The starting design was a 76-residue minibinder of three helices, modelled with its second helix lying across the target, a response regulator receiver domain-containing protein from Pseudorhodoferax. All structures and binding outcomes described here were computed, not measured.

Target sequence: MPYRTFLVEDDPLIRRQMTAMLEEVAGAQIVGIAETEEAAIEAMARIEWDVAVVDLQLRIGSGIGVARAFSERDSSQRLYVVTNHATSEVCECCRALKVDNVFDKLTELDALLDALVSKA

Starting binder sequence: MSEEVRRRRAEADRLLRRIRRLRRAGKITKEDVKQLSIMIVIIASLEKDYPELEEEIYEIFDRLWRARARAERRLQ

In silico complex, binder last:
Amino acid sequence: MPYRTFLVEDDPLIRRQMTAMLEEVAGAQIVGIAETEEAAIEAMARIEWDVAVVDLQLRIGSGIGVARAFSERDSSQRLYVVTNHATSEVCECCRALKVDNVFDKLTELDALLDALVSKA
Amino acid sequence: MSEEVRRRRAEADRLLRRIRRLRRAGKITKEDVKQLSIMIVIIASLEKDYPELEEEIYEIFDRLWRARARAERRLQ
């Protein structure tokens, strides 16, 4: 079964291309998309999702805020942060918020895609 | 800064040259389309760090996007 995947990304070009990549390469089922921290928190609380892919850099709010809001979640839910700036400080902060992994958008998209490929 | 965009442009150019060679030889695979999709997201993502280089970024993006479309047609 494909993972029900929620995407948090505010840049329209990145959002469109990330969606296409996640669906076409990883076979993800995109069940929701949000552009702001607040909209993401509201939608993710209502929608059933298996994986969230959350951009750290948002024009309004922050992906950190989204990760914090869902640091306590069902054990079947995984939250991944994506960022251009996966520094050790960012990774440590995300680990403290129980983020399942941080992927560098510039060097680790292969790893993100592998994590989203459904295993039978 | 601009070194990052320059580096990513060079990577995109190398990928585009390899893809063109593979396409002409009839050897495009799903892995090649995957690599184009990844590079497209990488290039698009530079907009968050380098908004002042929008034109340069879109130029590279457009070349990659067109190459992916062409490569996808060769998968048949």

In the middle of the binder's second helix, I38, V41 and I42 rested on a largely hydrophobic patch that included target M18, M21, L106, L109 and L113. Farther along, the interface turned polar: binder K48 formed salt bridges with target E9, D10 and D55, and binder D49 hydrogen bonded to target N84 and H85. From the flanking helices, binder R8 reached the backbone of target L106, and binder R68 reached target Q17. Each candidate was made from, and compared with, the best design so far, called the parent sequence.

The first candidate carried E4A/S45D/K48R/R68Q, and its predicted binding was sharply reduced. It had no reliable pose, so only the old contacts offer clues. Binder E4 had just grazed target L106, but S45 and R68 had made hydrogen bonds, and K48 had sat among the target's acidic residues. Arginine keeps the charge of lysine but may have fitted poorly, and an aspartate at 45 may have been repelled by those same acids. No single mutation could be blamed.

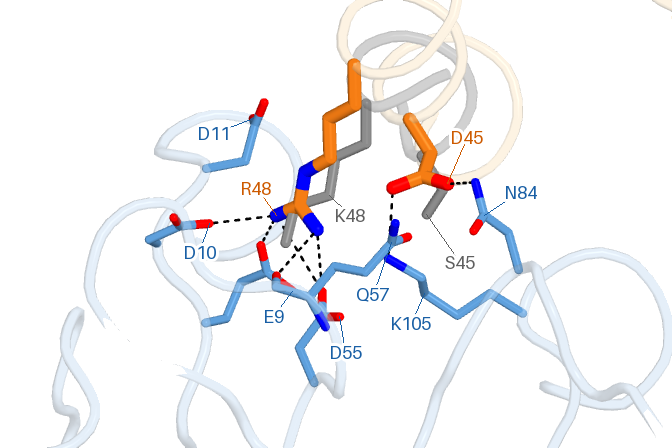
Binder mutations K48R and S45D near target E9, D10, D55 and N84, with old side chains in gray, new ones in orange and target residues in blue. These views use one predicted model apiece and draw its polar contacts as dashes; the text goes by what most predictions agree on, which may be fewer bonds.

D49Y on its own greatly reduced predicted binding. The aspartate had hydrogen bonded to target N84 and H85, whereas the tyrosine bonded to target Q57, leaned on N84 and left H85 behind. The hydrogen bonds from binder S45 and R68 disappeared too. With these neighbors, the large ring apparently disturbed more than it added.

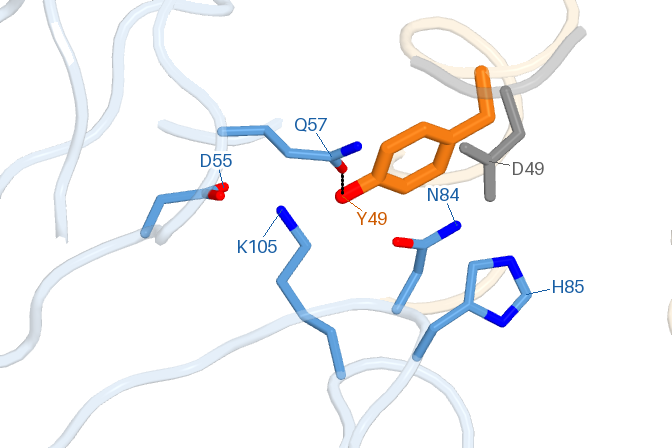
Binder D49Y beside target Q57, N84 and H85.

With I38A/V41F, predicted binding fell steeply, and the binder could not be placed with confidence. Binder I38 had lain against target L109, D110 and L113, and V41 among target Q17, M18, M21 and L109. Alanine probably left a gap at one site, while phenylalanine may have overfilled the other.

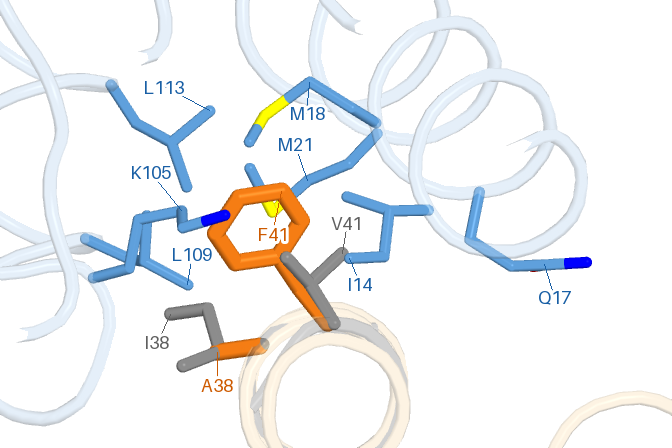
Binder V41F and I38A, laid onto the parent's pose, with target M18, M21, L109 and L113.

The next candidate, L46I, reduced predicted binding. The leucine had only brushed target L106, and the isoleucine made fuller contact with it. However, binder R8 stopped packing against that same residue, and binder D49 lost its packing against target N84. A local gain seems to have been outweighed by losses around it.

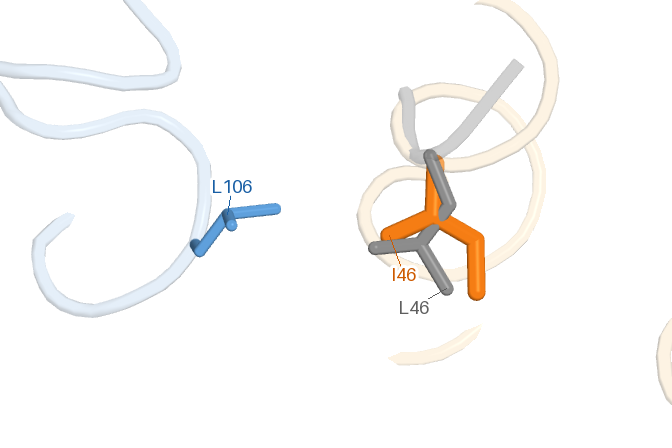
Binder L46I next to target L106.

At the same position, L46Y reduced predicted binding by a wide margin. No dependable pose emerged to show where the tyrosine went. The leucine's light contact with target L106 did not necessarily mean there was room for a ring with a polar tip.

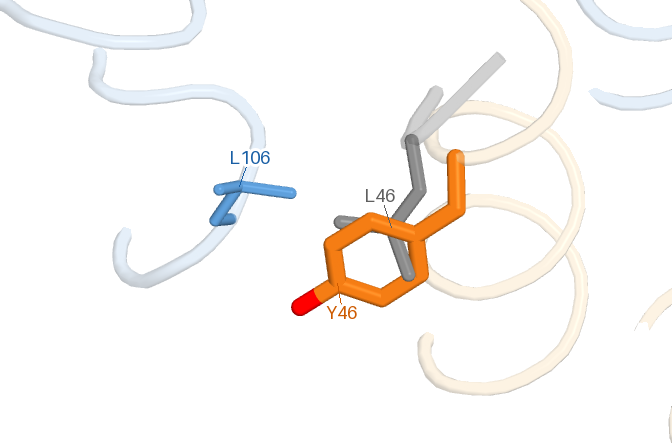
Binder L46Y next to target L106.

Predicted binding was severely reduced by I38D/I42Q, which left the binder's placement uncertain. The two isoleucines had covered target L106, L109 and L113. Burying polar groups against leucines costs them their water without supplying hydrogen bond partners, and an aspartate at 38 would also have approached target D110. Either effect could explain the loss.

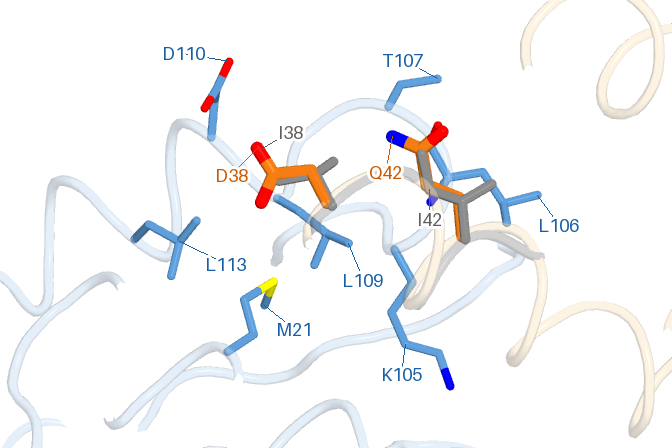
Binder I38D and I42Q, laid onto the parent's pose, with target L106, L109, D110 and L113.

K34E/V41L strongly reduced predicted binding and gave no trustworthy pose. Binder K34 had rested on target V25, and V41 had occupied the center of the hydrophobic patch. The charge reversal may have been unwelcome on a target face bearing acids such as E24 and D114, but this candidate could not separate that from the effect of a larger residue at 41.

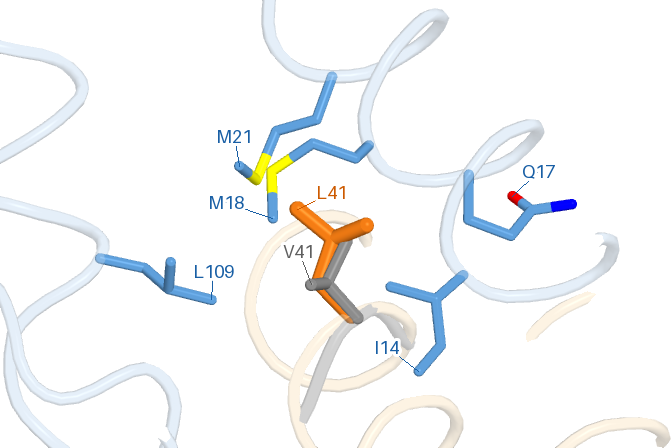
Binder V41L, laid onto the parent's pose, among target I14, Q17, M18, M21 and L109.

V33Y improved predicted binding and became the parent sequence. The valine had made no consistent contact with the target, while the tyrosine lay against target E24 and V25 and hydrogen bonded to E24. Next door, binder K34 gained packing against target L113 and a salt bridge with D114. Tyrosine likely suited this edge because it offers reach, a broad surface and a hydroxyl for the acid.

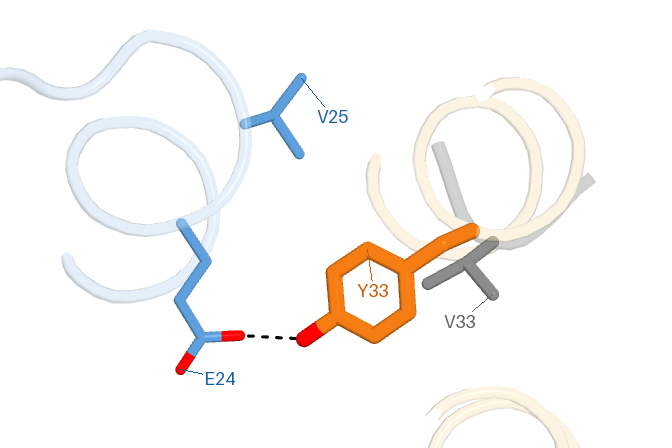
Binder V33Y beside target E24 and V25.

On that new parent, R8Q/S37D brought a large reduction in predicted binding, with no convincing pose. Binder R8 had held the backbone of target L106, and S37 had touched target M21. The shorter glutamine may have fallen short of the backbone, and aspartate would have put a charge against a nonpolar methionine.

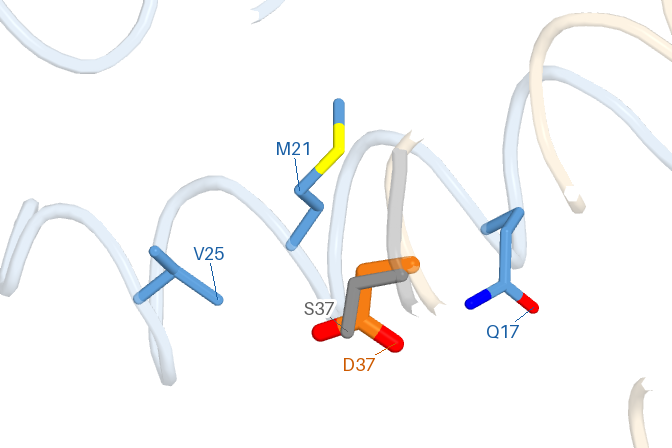
Binder S37D near target Q17, M21 and V25.

For I40Y/L46V, predicted binding was again greatly reduced. Binder I40 had packed against target Q17, and L46 had skimmed target L106. The new pose was too uncertain to read, so the contacts did not reveal whether the larger residue at 40 or the smaller one at 46 mattered more.

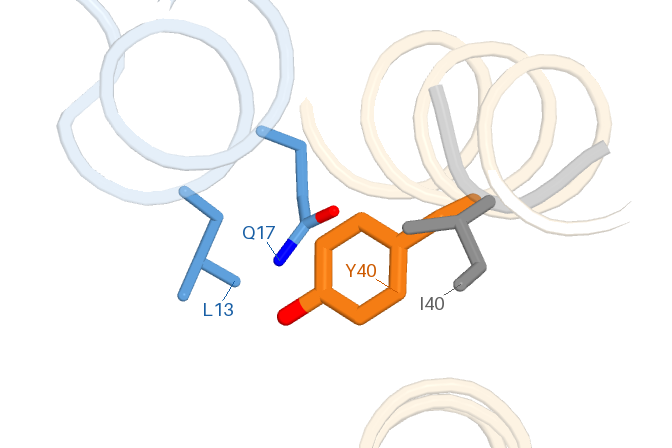
Binder I40Y near target L13 and Q17.

L16F/S37M improved predicted binding, and both mutations were carried forward. Where the serine had touched only target M21, the methionine spread across A20, M21 and V25. Binder S45 also gained contact with target K105, although Y33 lost its packing and R68 its hydrogen bond. A flexible, nonpolar chain plausibly matched this hydrophobic stretch of target helix. Position 16 had no regular target contact before or after, which makes M37 the likelier contributor, though an indirect effect of F16 could not be excluded.

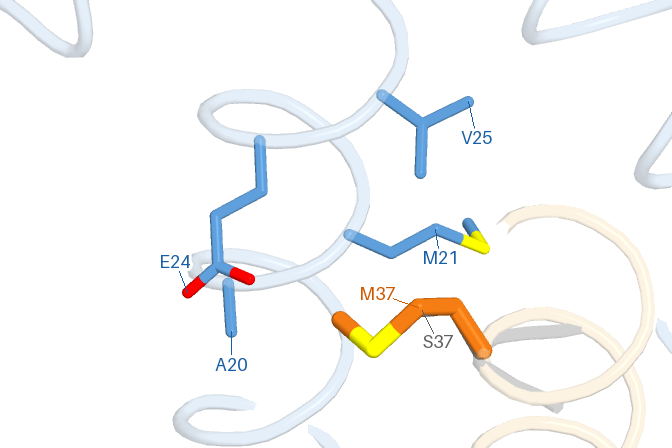
Binder S37M against target A20, M21, E24 and V25.

D49N sharply reduced predicted binding. Asparagine kept the hydrogen bond and packing with target N84 but lost both with H85. Since the two side chains are almost the same size, the result suggests that in this pose the aspartate's carboxylate was important for engaging the histidine.

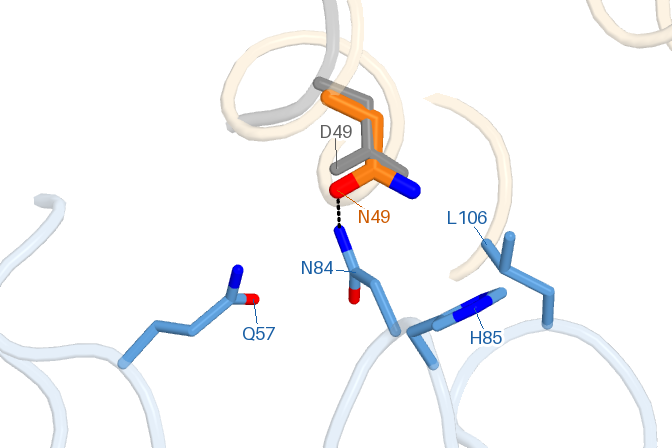
Binder D49N beside target N84 and H85.

The candidate with D49V/E72L showed reduced predicted binding. Valine still touched target N84 but could not make the aspartate's hydrogen bonds, while leucine at 72 removed a negative charge near target E24 without adding a contact. Binder R9 and D13 picked up contacts around target D11 and L13, but R8 lost its hydrogen bond and M37 drew away from target A20 and V25. The gains apparently did not cover the losses.

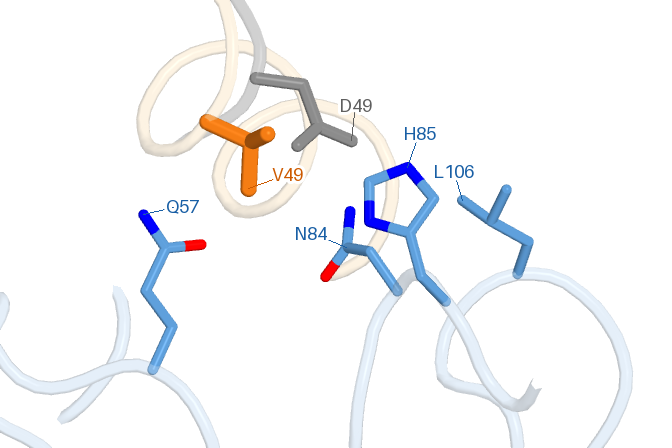
Binder D49V with target Q57, N84, H85 and L106.

A44F/L46F reduced predicted binding substantially. The phenylalanines kept the partners of the residues they replaced, target L13 and I14 for position 44 and L106 for position 46, but the binder shifted. Its first helix gained contacts with target D11 and R16, while R8 lost its hydrogen bond and M37 lost target A20 and V25. The added bulk may have pried the central helix from its seat.

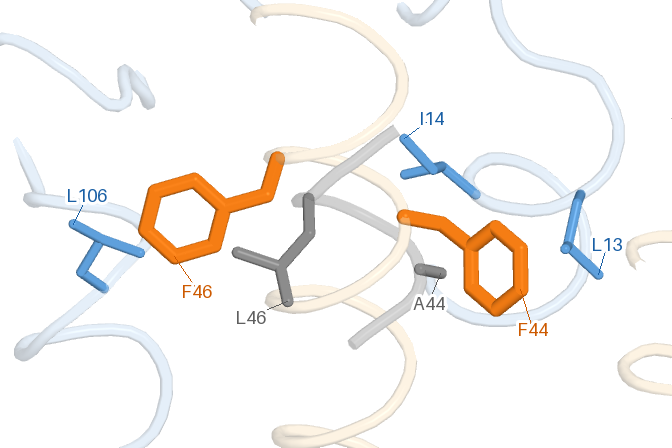
Binder A44F and L46F against target L13, I14 and L106.

With V41L/I60A, predicted binding improved, giving a new parent sequence. Leucine kept all the valine's partners and also reached target I14, while position 60 stayed out of the interface. Binder M37 gained a backbone hydrogen bond with target Q17, E47 settled against target D11 and L13, and K48 was no longer close to the positive charge of target K105. Leucine probably filled the pocket more completely. This points to K34E as the trouble in the earlier V41L candidate, although the surrounding sequence had also changed.

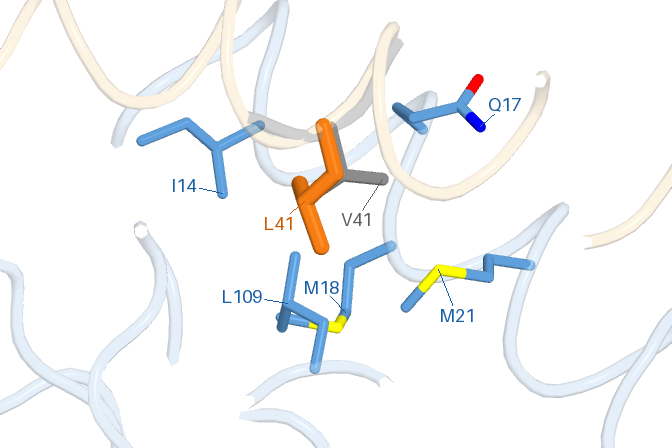
Binder V41L among target I14, Q17, M18, M21 and L109.

A44S/S45N/D49Y/L53D improved predicted binding, and all four mutations entered the parent sequence. Binder S44 kept the alanine's contact with target I14, gave up L13 and hydrogen bonded to Q17. At 45, a backbone hydrogen bond with target N84 gave way to a bond with K105. Binder Y49 lay against target Q57 and N84 without the aspartate's hydrogen bonds, and loop position 53 remained out of contact.

The pose also shifted, bringing binder R9 to target D11 and L13 and binder D13 to target L13, at the cost of some contacts from binder R8 and M37. D49Y alone had been very damaging in the starting design, so its effect seems to depend on its surroundings. The new polar neighbors may have made up for it, but none of the four could be credited individually.

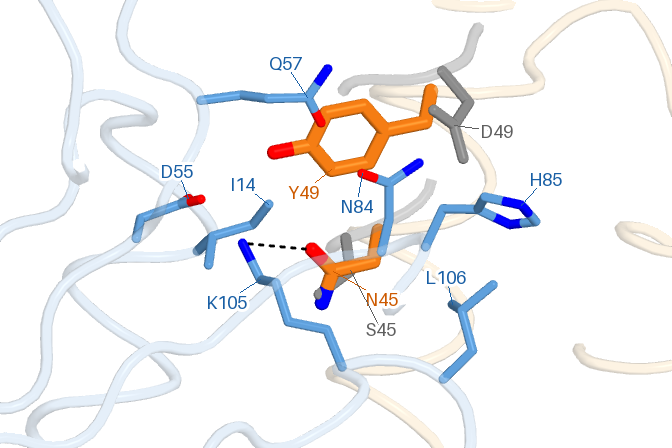
Binder D49Y and S45N with target Q57, N84, H85 and K105.

D13M/K30R left predicted binding essentially unchanged, and the parent sequence was kept. Methionine at 13 traded a salt bridge with target R16 for broader packing over L13, R16 and Q17. Arginine at 30 replaced packing against target V25 with a hydrogen bond to its backbone, and binder Y49 gained one to target D55. These exchanges appear to have roughly cancelled.

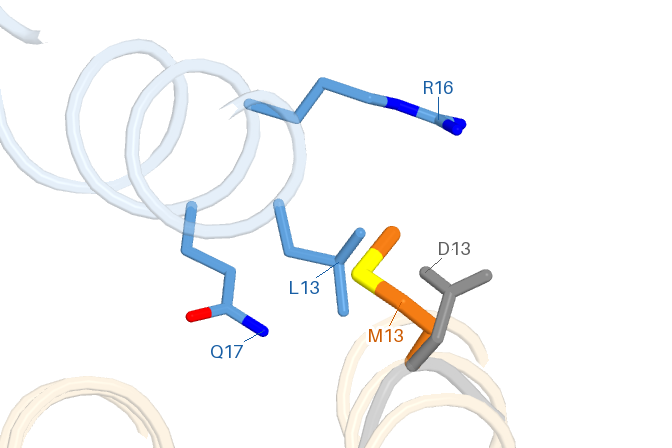
Binder D13M beside target L13, R16 and Q17.

The best design overall therefore carried L16F/V33Y/S37M/V41L/A44S/S45N/D49Y/L53D/I60A. Its predicted binding was greatly improved over the start, and its interface was modelled with confidence.

Final binder sequence: MSEEVRRRRAEADRLFRRIRRLRRAGKITKEDYKQLMIMILIISNLEKYYPEDEEEIYEAFDRLWRARARAERRLQ

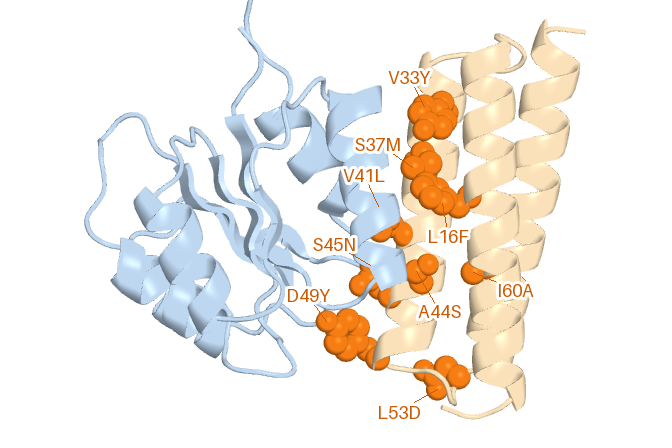
The whole final complex, with the target in pale blue, the binder in pale orange and side chains that differ from the start as orange spheres.

For this target, the predictions favor a central helix with a well-fitted, nonaromatic hydrophobic face: binder M37 over target A20 and M21, L41 among target I14, M18, M21 and L109, and I38, I42 and L46 along target L106, L109 and L113. At one end, they favor a tyrosine at 33 and a positive charge at 34, facing target E24 and D114. At the other, the best design kept K48 against target E9, D10 and D55, with compact hydrogen bonding residues at 44 and 45. Its first helix added F16 packing and salt bridges from R9, D13 and R20 to target D11, R16 and E24, respectively.

Binder position 49 was sensitive to context: aspartate beat both replacements tried alone, and tyrosine was favored only alongside other mutations and a shifted pose. The predictions argue against replacing L46. Less certainly, because these mutations came in combinations, they also argue against acids at 34, 37, 38 or 45, arginine at 48, small or polar replacements for the isoleucines at 38 and 42, and aromatic rings at 40, 41 or 44.